Student: The target is a PIN domain-containing protein, with this sequence: MRILLDTHILLWTLADSPRLSTRARRLIEDASEVHVSAASFWEMAIKIGLGKLNVGLDTVRDGCRESGFIELPIAVEHTLAIRDLGNHHRDPFDRILVATAMTEPMRLLTADPQVAGYSELAVLV

The starting minibinder is: GEEEQAYVMALATMELVKQGNPDFDPIYMMMLLQFVFIWPDKEEVKELLKELIKESKDEKSKKIYELMLKYLESGGDEEIYKEIMELIKS

The predicted pose of the binder on its target:
Amino acid sequence: MRILLDTHILLWTLADSPRLSTRARRLIEDASEVHVSAASFWEMAIKIGLGKLNVGLDTVRDGCRESGFIELPIAVEHTLAIRDLGNHHRDPFDRILVATAMTEPMRLLTADPQVAGYSELAVLV
Amino acid sequence: GEEEQAYVMALATMELVKQGNPDFDPIYMMMLLQFVFIWPDKEEVKELLKELIKESKDEKSKKIYELMLKYLESGGDEEIYKEIMELIKS
């Protein structure tokens, strides 16, 4: 299974956080490919600049590489697919990640039921 | 490269703007500010900002859009940029 991590799942995975569910751990371990979108790094950079997140982006990127996670650039197709989403969730980065999952396609791992409601490709963990 | 990623980020922002955002959101505002810097057709950006000002019902968002428009009209006045950032973070 090819999976895409949402930003929270990514950060919890790299920190080995107890907030990461057993189901999420198994899916990440068993996946053929684990992807991390550039949109997650964009989100983190914005949140750091706003004082809402305290992480080192180079540390996160190094952790992704050490874990064998595949960095996925934002493609034009990801941005155009935003048009096809319902307007039920206001987080702009969740919308970009769902659009990405729909266009690749991939399964999007998320702990947020609102994100999981956007697409049958989303997996609530 | 970096220029291509900046362009696709600006496209994503434009699609999000088209769908509307009725409440103030600092993350959305930072994305829009980046779009203001990156999008090559500045007259198009000014027209978008005028439409956002006209349609906004949120006073804080409206003020930020007005400052972004003034920022462009001034050719990049640093004091206006600081005002924008203060409002986004407040």

Tutor: All structures and binding effects here are computed predictions, and none has been tested at the bench.

Student: What does P26K+I27W do in the first round?

Tutor: The calculation strongly disfavors it. On the binder's second helix, Pro26 rests against the target's Leu50, and Ile27 against its Ile46, Lys47 and Phe93. The mutant has no reliable bound structure. A charge and a bulky ring may suit this largely hydrophobic patch poorly, so the starting sequence remains the working design.

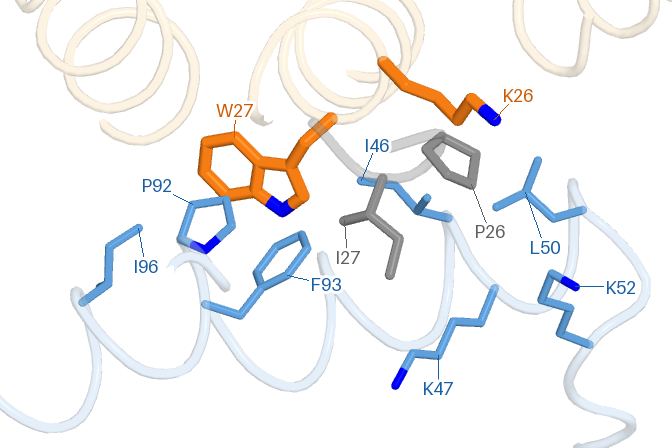
P26K+I27W near the target's Ile46, Leu50 and Phe93, with old side chains gray, new ones orange and target residues blue. These views use one predicted model apiece and draw its polar contacts as dashes; some don't hold up in repeat predictions, and the text doesn't count them.

Student: And I27W+Q34Y+L72A?

Tutor: That is heavily disfavored too. Besides replacing Ile27, it changes the binder's Gln34, which hydrogen-bonds to the target's Trp42, and Leu72, a fourth-helix residue with no lasting target contact. The model cannot place this binder with confidence, leaving the cause open.

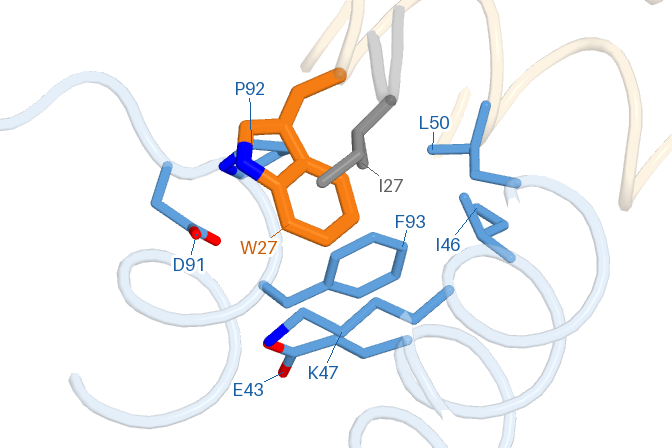
I27W beside the target's Ile46, Lys47 and Phe93.

Student: How does Q19L+Q34M+I88E fare?

Tutor: It is disfavored by a wide margin, with no dependable binding arrangement. In the binder's first helix, Gln19 hydrogen-bonds to the target's Arg95 and Ile82 backbone, which a leucine side chain cannot do. Methionine is likewise a poor substitute for Gln34's amide. Ile88, in the fifth helix, only grazes the target's Leu50, so lost hydrogen bonds are a plausible explanation.

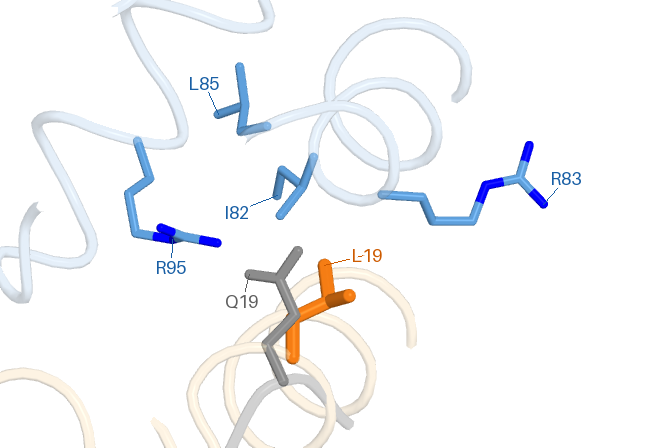
Q19L, laid onto the earlier design's pose, near the target's Ile82 and Arg95.

Student: What about L11T+I27L+M30Q?

Tutor: The calculation is strongly against it and finds no convincing complex. The binder's Leu11 lies on the target's Val76 and Thr79, and its Met30 on Ile46 and Leu50. Threonine and glutamine make both sites more polar, while leucine moves the branch point at position 27. Together they probably spoil the hydrophobic packing.

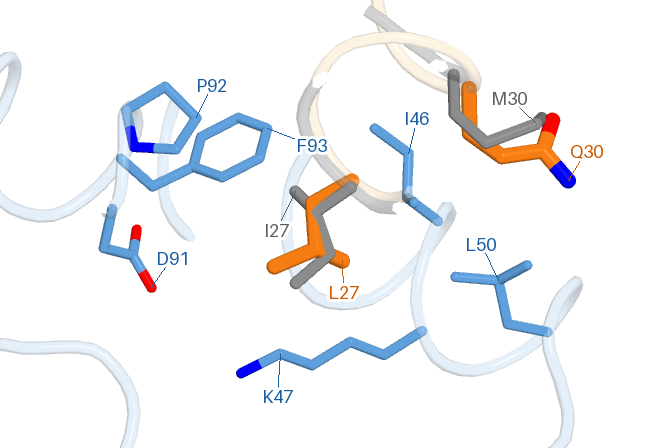
I27L+M30Q near the target's Ile46, Leu50 and Phe93.

Student: What happens with Q19E+F35V?

Tutor: It is strongly disfavored. The binder's Glu19 forms a salt bridge with the target's Arg95, but cannot donate a hydrogen bond to the Ile82 backbone. Its Met9 and Ala12 gain packing on the target's Ile74 and Ile96. Position 35, in the second helix, has no steady target contact before or after, so the contacts hardly explain so large a drop.

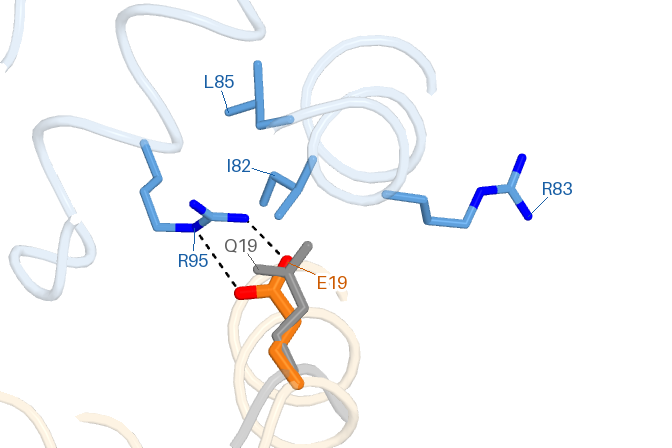
Q19E beside the target's Ile82 and Arg95.

Student: Suppose the round is just I27W+Q34Y?

Tutor: This pair is also sharply disfavored, and its placement is uncertain. The binder keeps Leu72 here, so L72A is not needed for the earlier setback. Two large rings may disturb Ile27's packing and Gln34's hydrogen bond, though their shares cannot be separated.

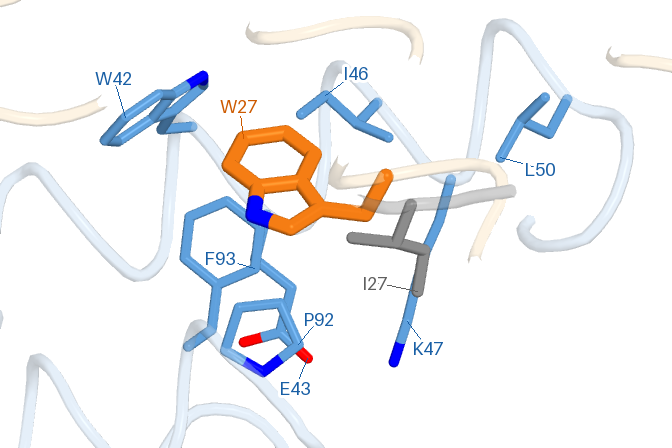
I27W, laid onto the earlier design's pose, near the target's Ile46, Lys47 and Phe93.

Student: How about Q34Y+F35V?

Tutor: It comes out strongly disfavored. The binder's Tyr34 packs against the target's Trp42, replacing glutamine's hydrogen bond. Met9 and Ala12 gain the same contacts as with Q19E+F35V. Both rounds shrink Phe35, which hints that its ring supports the binder's own fold, but F35V never appears alone.

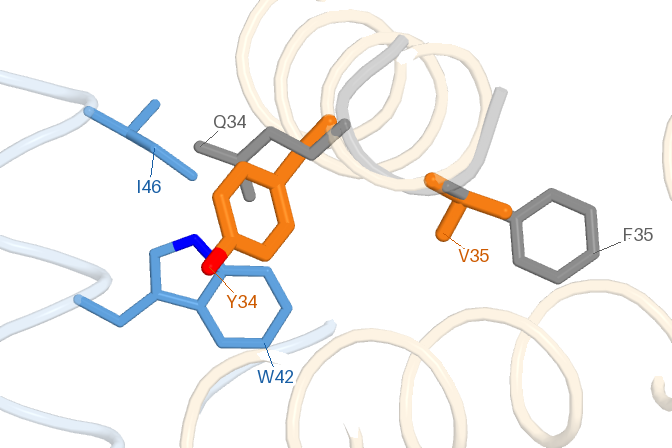
Q34Y+F35V with the target's Trp42 and Ile46.

Student: Where does Q19E+M85L land?

Tutor: It is disfavored, though less severely than Q19E+F35V. The binder's Glu19 again trades its hydrogen bond to the target's Ile82 backbone for a salt bridge with Arg95. Position 85, in the binder's fifth helix, makes no regular contact either way. Pairing charges apparently does not guarantee a gain.

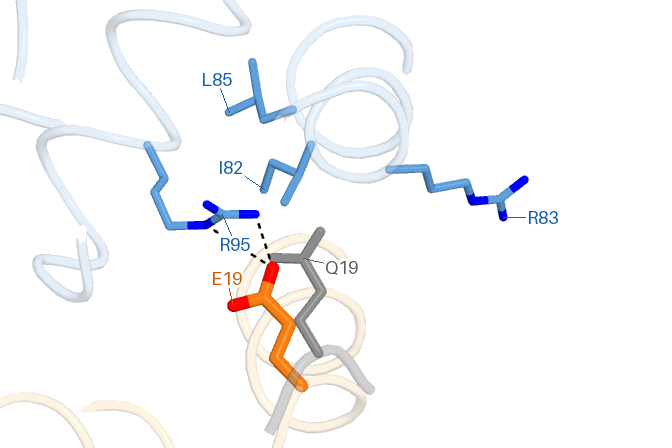
Q19E near the target's Ile82 and Arg95.

Student: And Q19E+D23Y+P26E?

Tutor: The calculation disfavors that as well. The binder's Glu26 keeps proline's contact with the target's Leu50 and adds packing and a salt bridge with Lys52. Glu19, however, loses both of glutamine's hydrogen bonds and merely brushes the target's Asn87. Position 23, in a binder loop, still has no steady contact. The loss at 19 may outweigh the new charge pair.

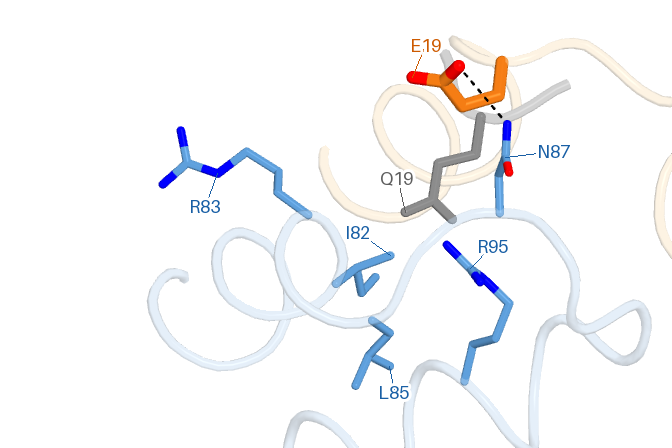
Q19E with the target's Ile82, Asn87 and Arg95.

Student: What does E15Y+D23Y give?

Tutor: A disfavored design. In the binder's first helix, Glu15 packs on the target's Ile82 and Arg83, whereas Tyr15 reaches Thr79, Leu80 and Arg83 but leaves Ile82. The binder's Tyr23 now meets the target's Arg90. Losing Ile82, or removing two negative charges near arginines, could offset the added packing.

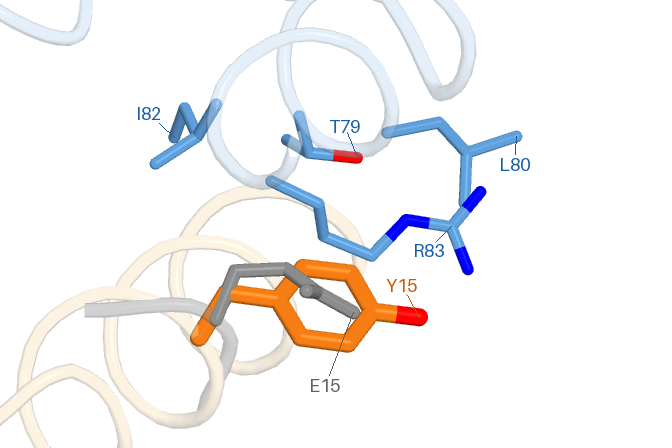
E15Y among the target's Thr79, Leu80, Ile82 and Arg83.

Student: What about E15D+Q19E+I27R?

Tutor: It is heavily disfavored, with no trustworthy bound structure. Aspartate shortens the binder's reach toward the target's Ile82 and Arg83, and Glu19 lacks glutamine's hydrogen-bond donor. Arg27 puts a positive charge where isoleucine meets the target's Ile46, Phe93 and positively charged Lys47. Any of these could contribute.

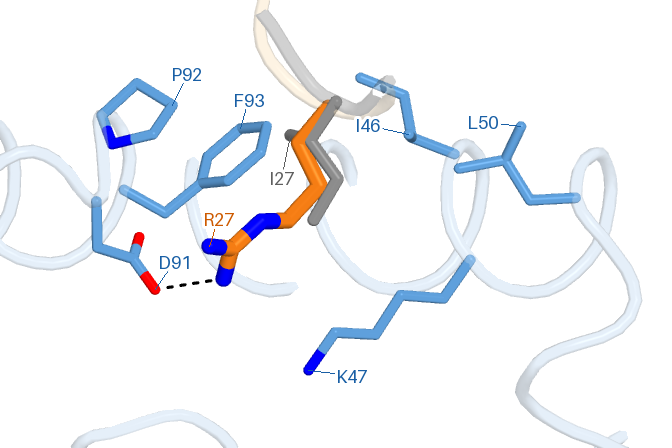
I27R near the target's Ile46, Lys47 and Phe93.

Student: How does V8P+N21G do?

Tutor: The calculation favors it, and it becomes the working design. The binder's Val8 touches the target's Ile74, Ala75 and Val76, while Pro8 keeps only Ile74. However, the binder's Gln5 gains packing on Ile74 and its Tyr7 on Val76. Proline may reseat the start of the first helix, or glycine may ease the loop at 21, which has no steady target contact. Neither can take the credit alone.

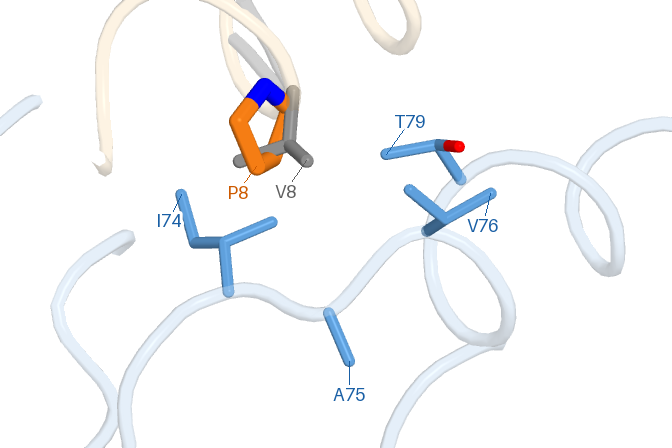
V8P beside the target's Ile74, Ala75 and Val76.

Student: Building on that, what does M31I+Q34L do?

Tutor: It is strongly disfavored, and the model settles on no reliable complex. The binder's Met31 nestles against the target's Trp42, Pro92 and Phe93, a fit that shorter, branched isoleucine may not reproduce. Leu34 also cannot make glutamine's hydrogen bond to Trp42.

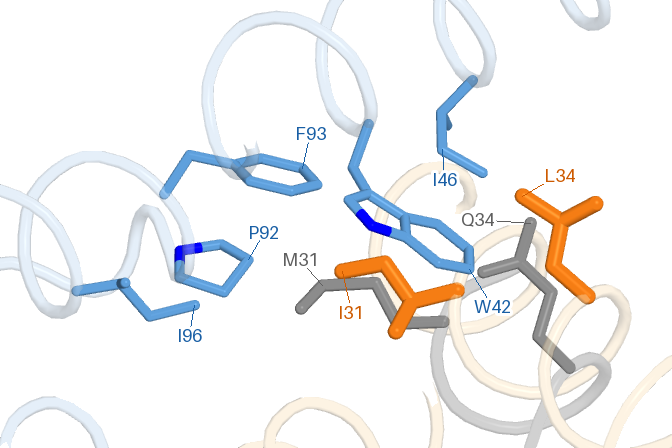
M31I+Q34L near the target's Trp42, Pro92 and Phe93.

Student: And T13I+Q19E+I27W?

Tutor: Against the working design it is greatly disfavored, with its bound position unresolved. The binder's Thr13, in the first helix, only skims the target's Trp42. Gln19 here packs on the target's Ile82 besides making both hydrogen bonds, so replacing it and Ile27 seems the likelier cause.

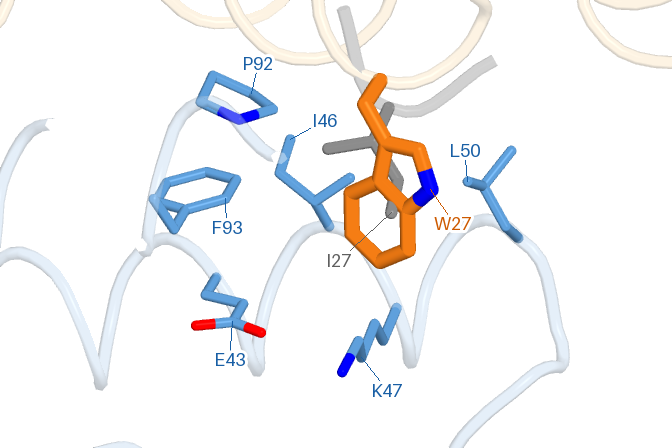
I27W next to the target's Ile46, Lys47 and Phe93.

Student: What comes of E15I+L32I+E55D?

Tutor: This is favored, and all three mutations join the working design. The binder gives up Glu15's salt bridge with the target's Arg83, but Ile15 keeps the packing on Ile82 and Arg83 and adds Thr79 and Leu80. Unlike tyrosine, it spreads without leaving Ile82. The binder's Pro22 also gains contact with the target's Arg90. Positions 32 and 55, in the second and third helices, have no steady target contact, so Ile15 is the likeliest contributor, though it is not isolated.

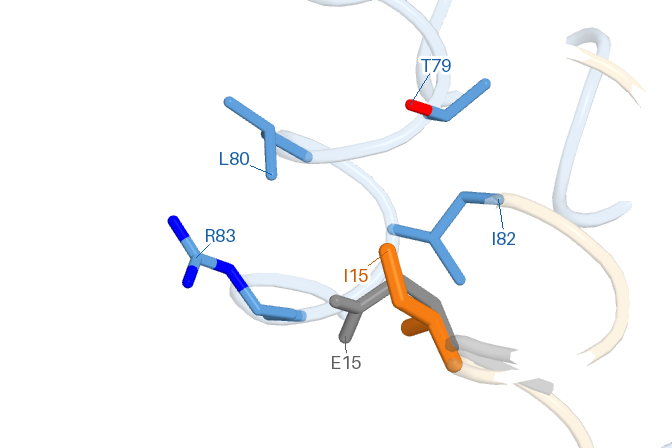
E15I among the target's Thr79, Leu80, Ile82 and Arg83.

Student: How does P26K+I27W fare on this working design?

Tutor: The calculation strongly disfavors it again. The binder's Trp27 keeps isoleucine's partners and adds the target's Glu43 and Pro92, but Lys26 leaves Leu50 and sits near the target's like-charged Lys52. Elsewhere, the binder's Leu11, Tyr28 and Lys89 gain contacts, while its Ile15 loses Thr79 and its Pro22 loses Arg90. Repulsion and a shifted fit may outweigh the extra packing.

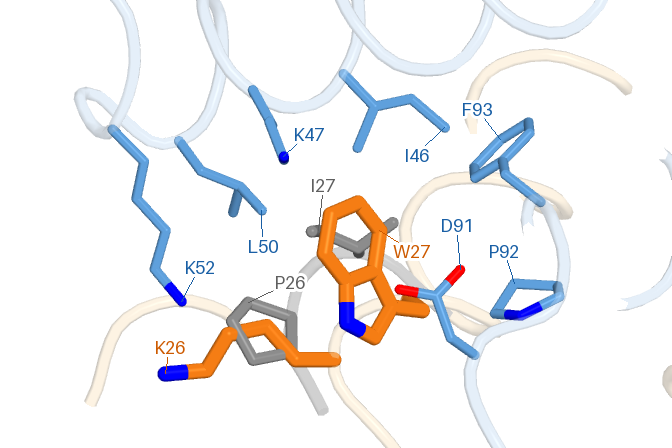
P26K+I27W near the target's Leu50, Lys52, Pro92 and Phe93.

Student: Which design is best overall?

Tutor: The one carrying V8P+E15I+N21G+L32I+E55D, which is favored over the start and has a confidently predicted interface: GEEEQAYPMALATMILVKQGGPDFDPIYMMMILQFVFIWPDKEEVKELLKELIKDSKDEKSKKIYELMLKYLESGGDEEIYKEIMELIKS

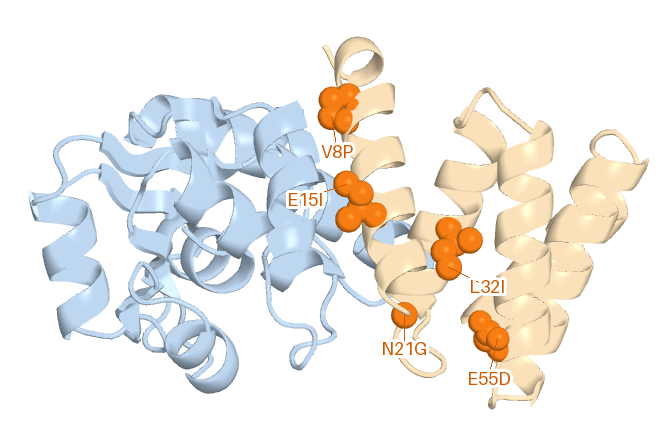
The final complex, with the target pale blue, the binder pale orange and side chains that differ from the start as orange spheres.

Student: So what does this target want from a binder?

Tutor: The predictions favor two helices with well-fitted hydrophobic side chains and a few neutral hydrogen-bonding ones. On the binder's first helix, Gln5 bonds to the target's Ile74 backbone, Pro8 packs on Ile74, Met9 on Trp42, and Leu11 and Ala12 on Thr79. A compact, nonpolar Ile15 covers the target's Thr79, Leu80, Ile82 and Arg83, while Leu16 meets Pro92, Arg95 and Ile96. On the second helix, Pro26, Ile27, Met30 and Met31 cover the patch formed by the target's Trp42, Ile46, Leu50, Pro92 and Phe93. The binder's Gln19 bonds to Arg95 and the Ile82 backbone, and its Gln34 to Trp42.

The calculation disfavors every variant that replaces Gln19, Ile27 or Gln34, even when a salt bridge or extra packing appears. It also argues against a positive charge at 26, polar residues at 11 and 30, a branched one at 31, and shrinking Phe35. Because the mutations always come in groups, each single-position preference remains an inference.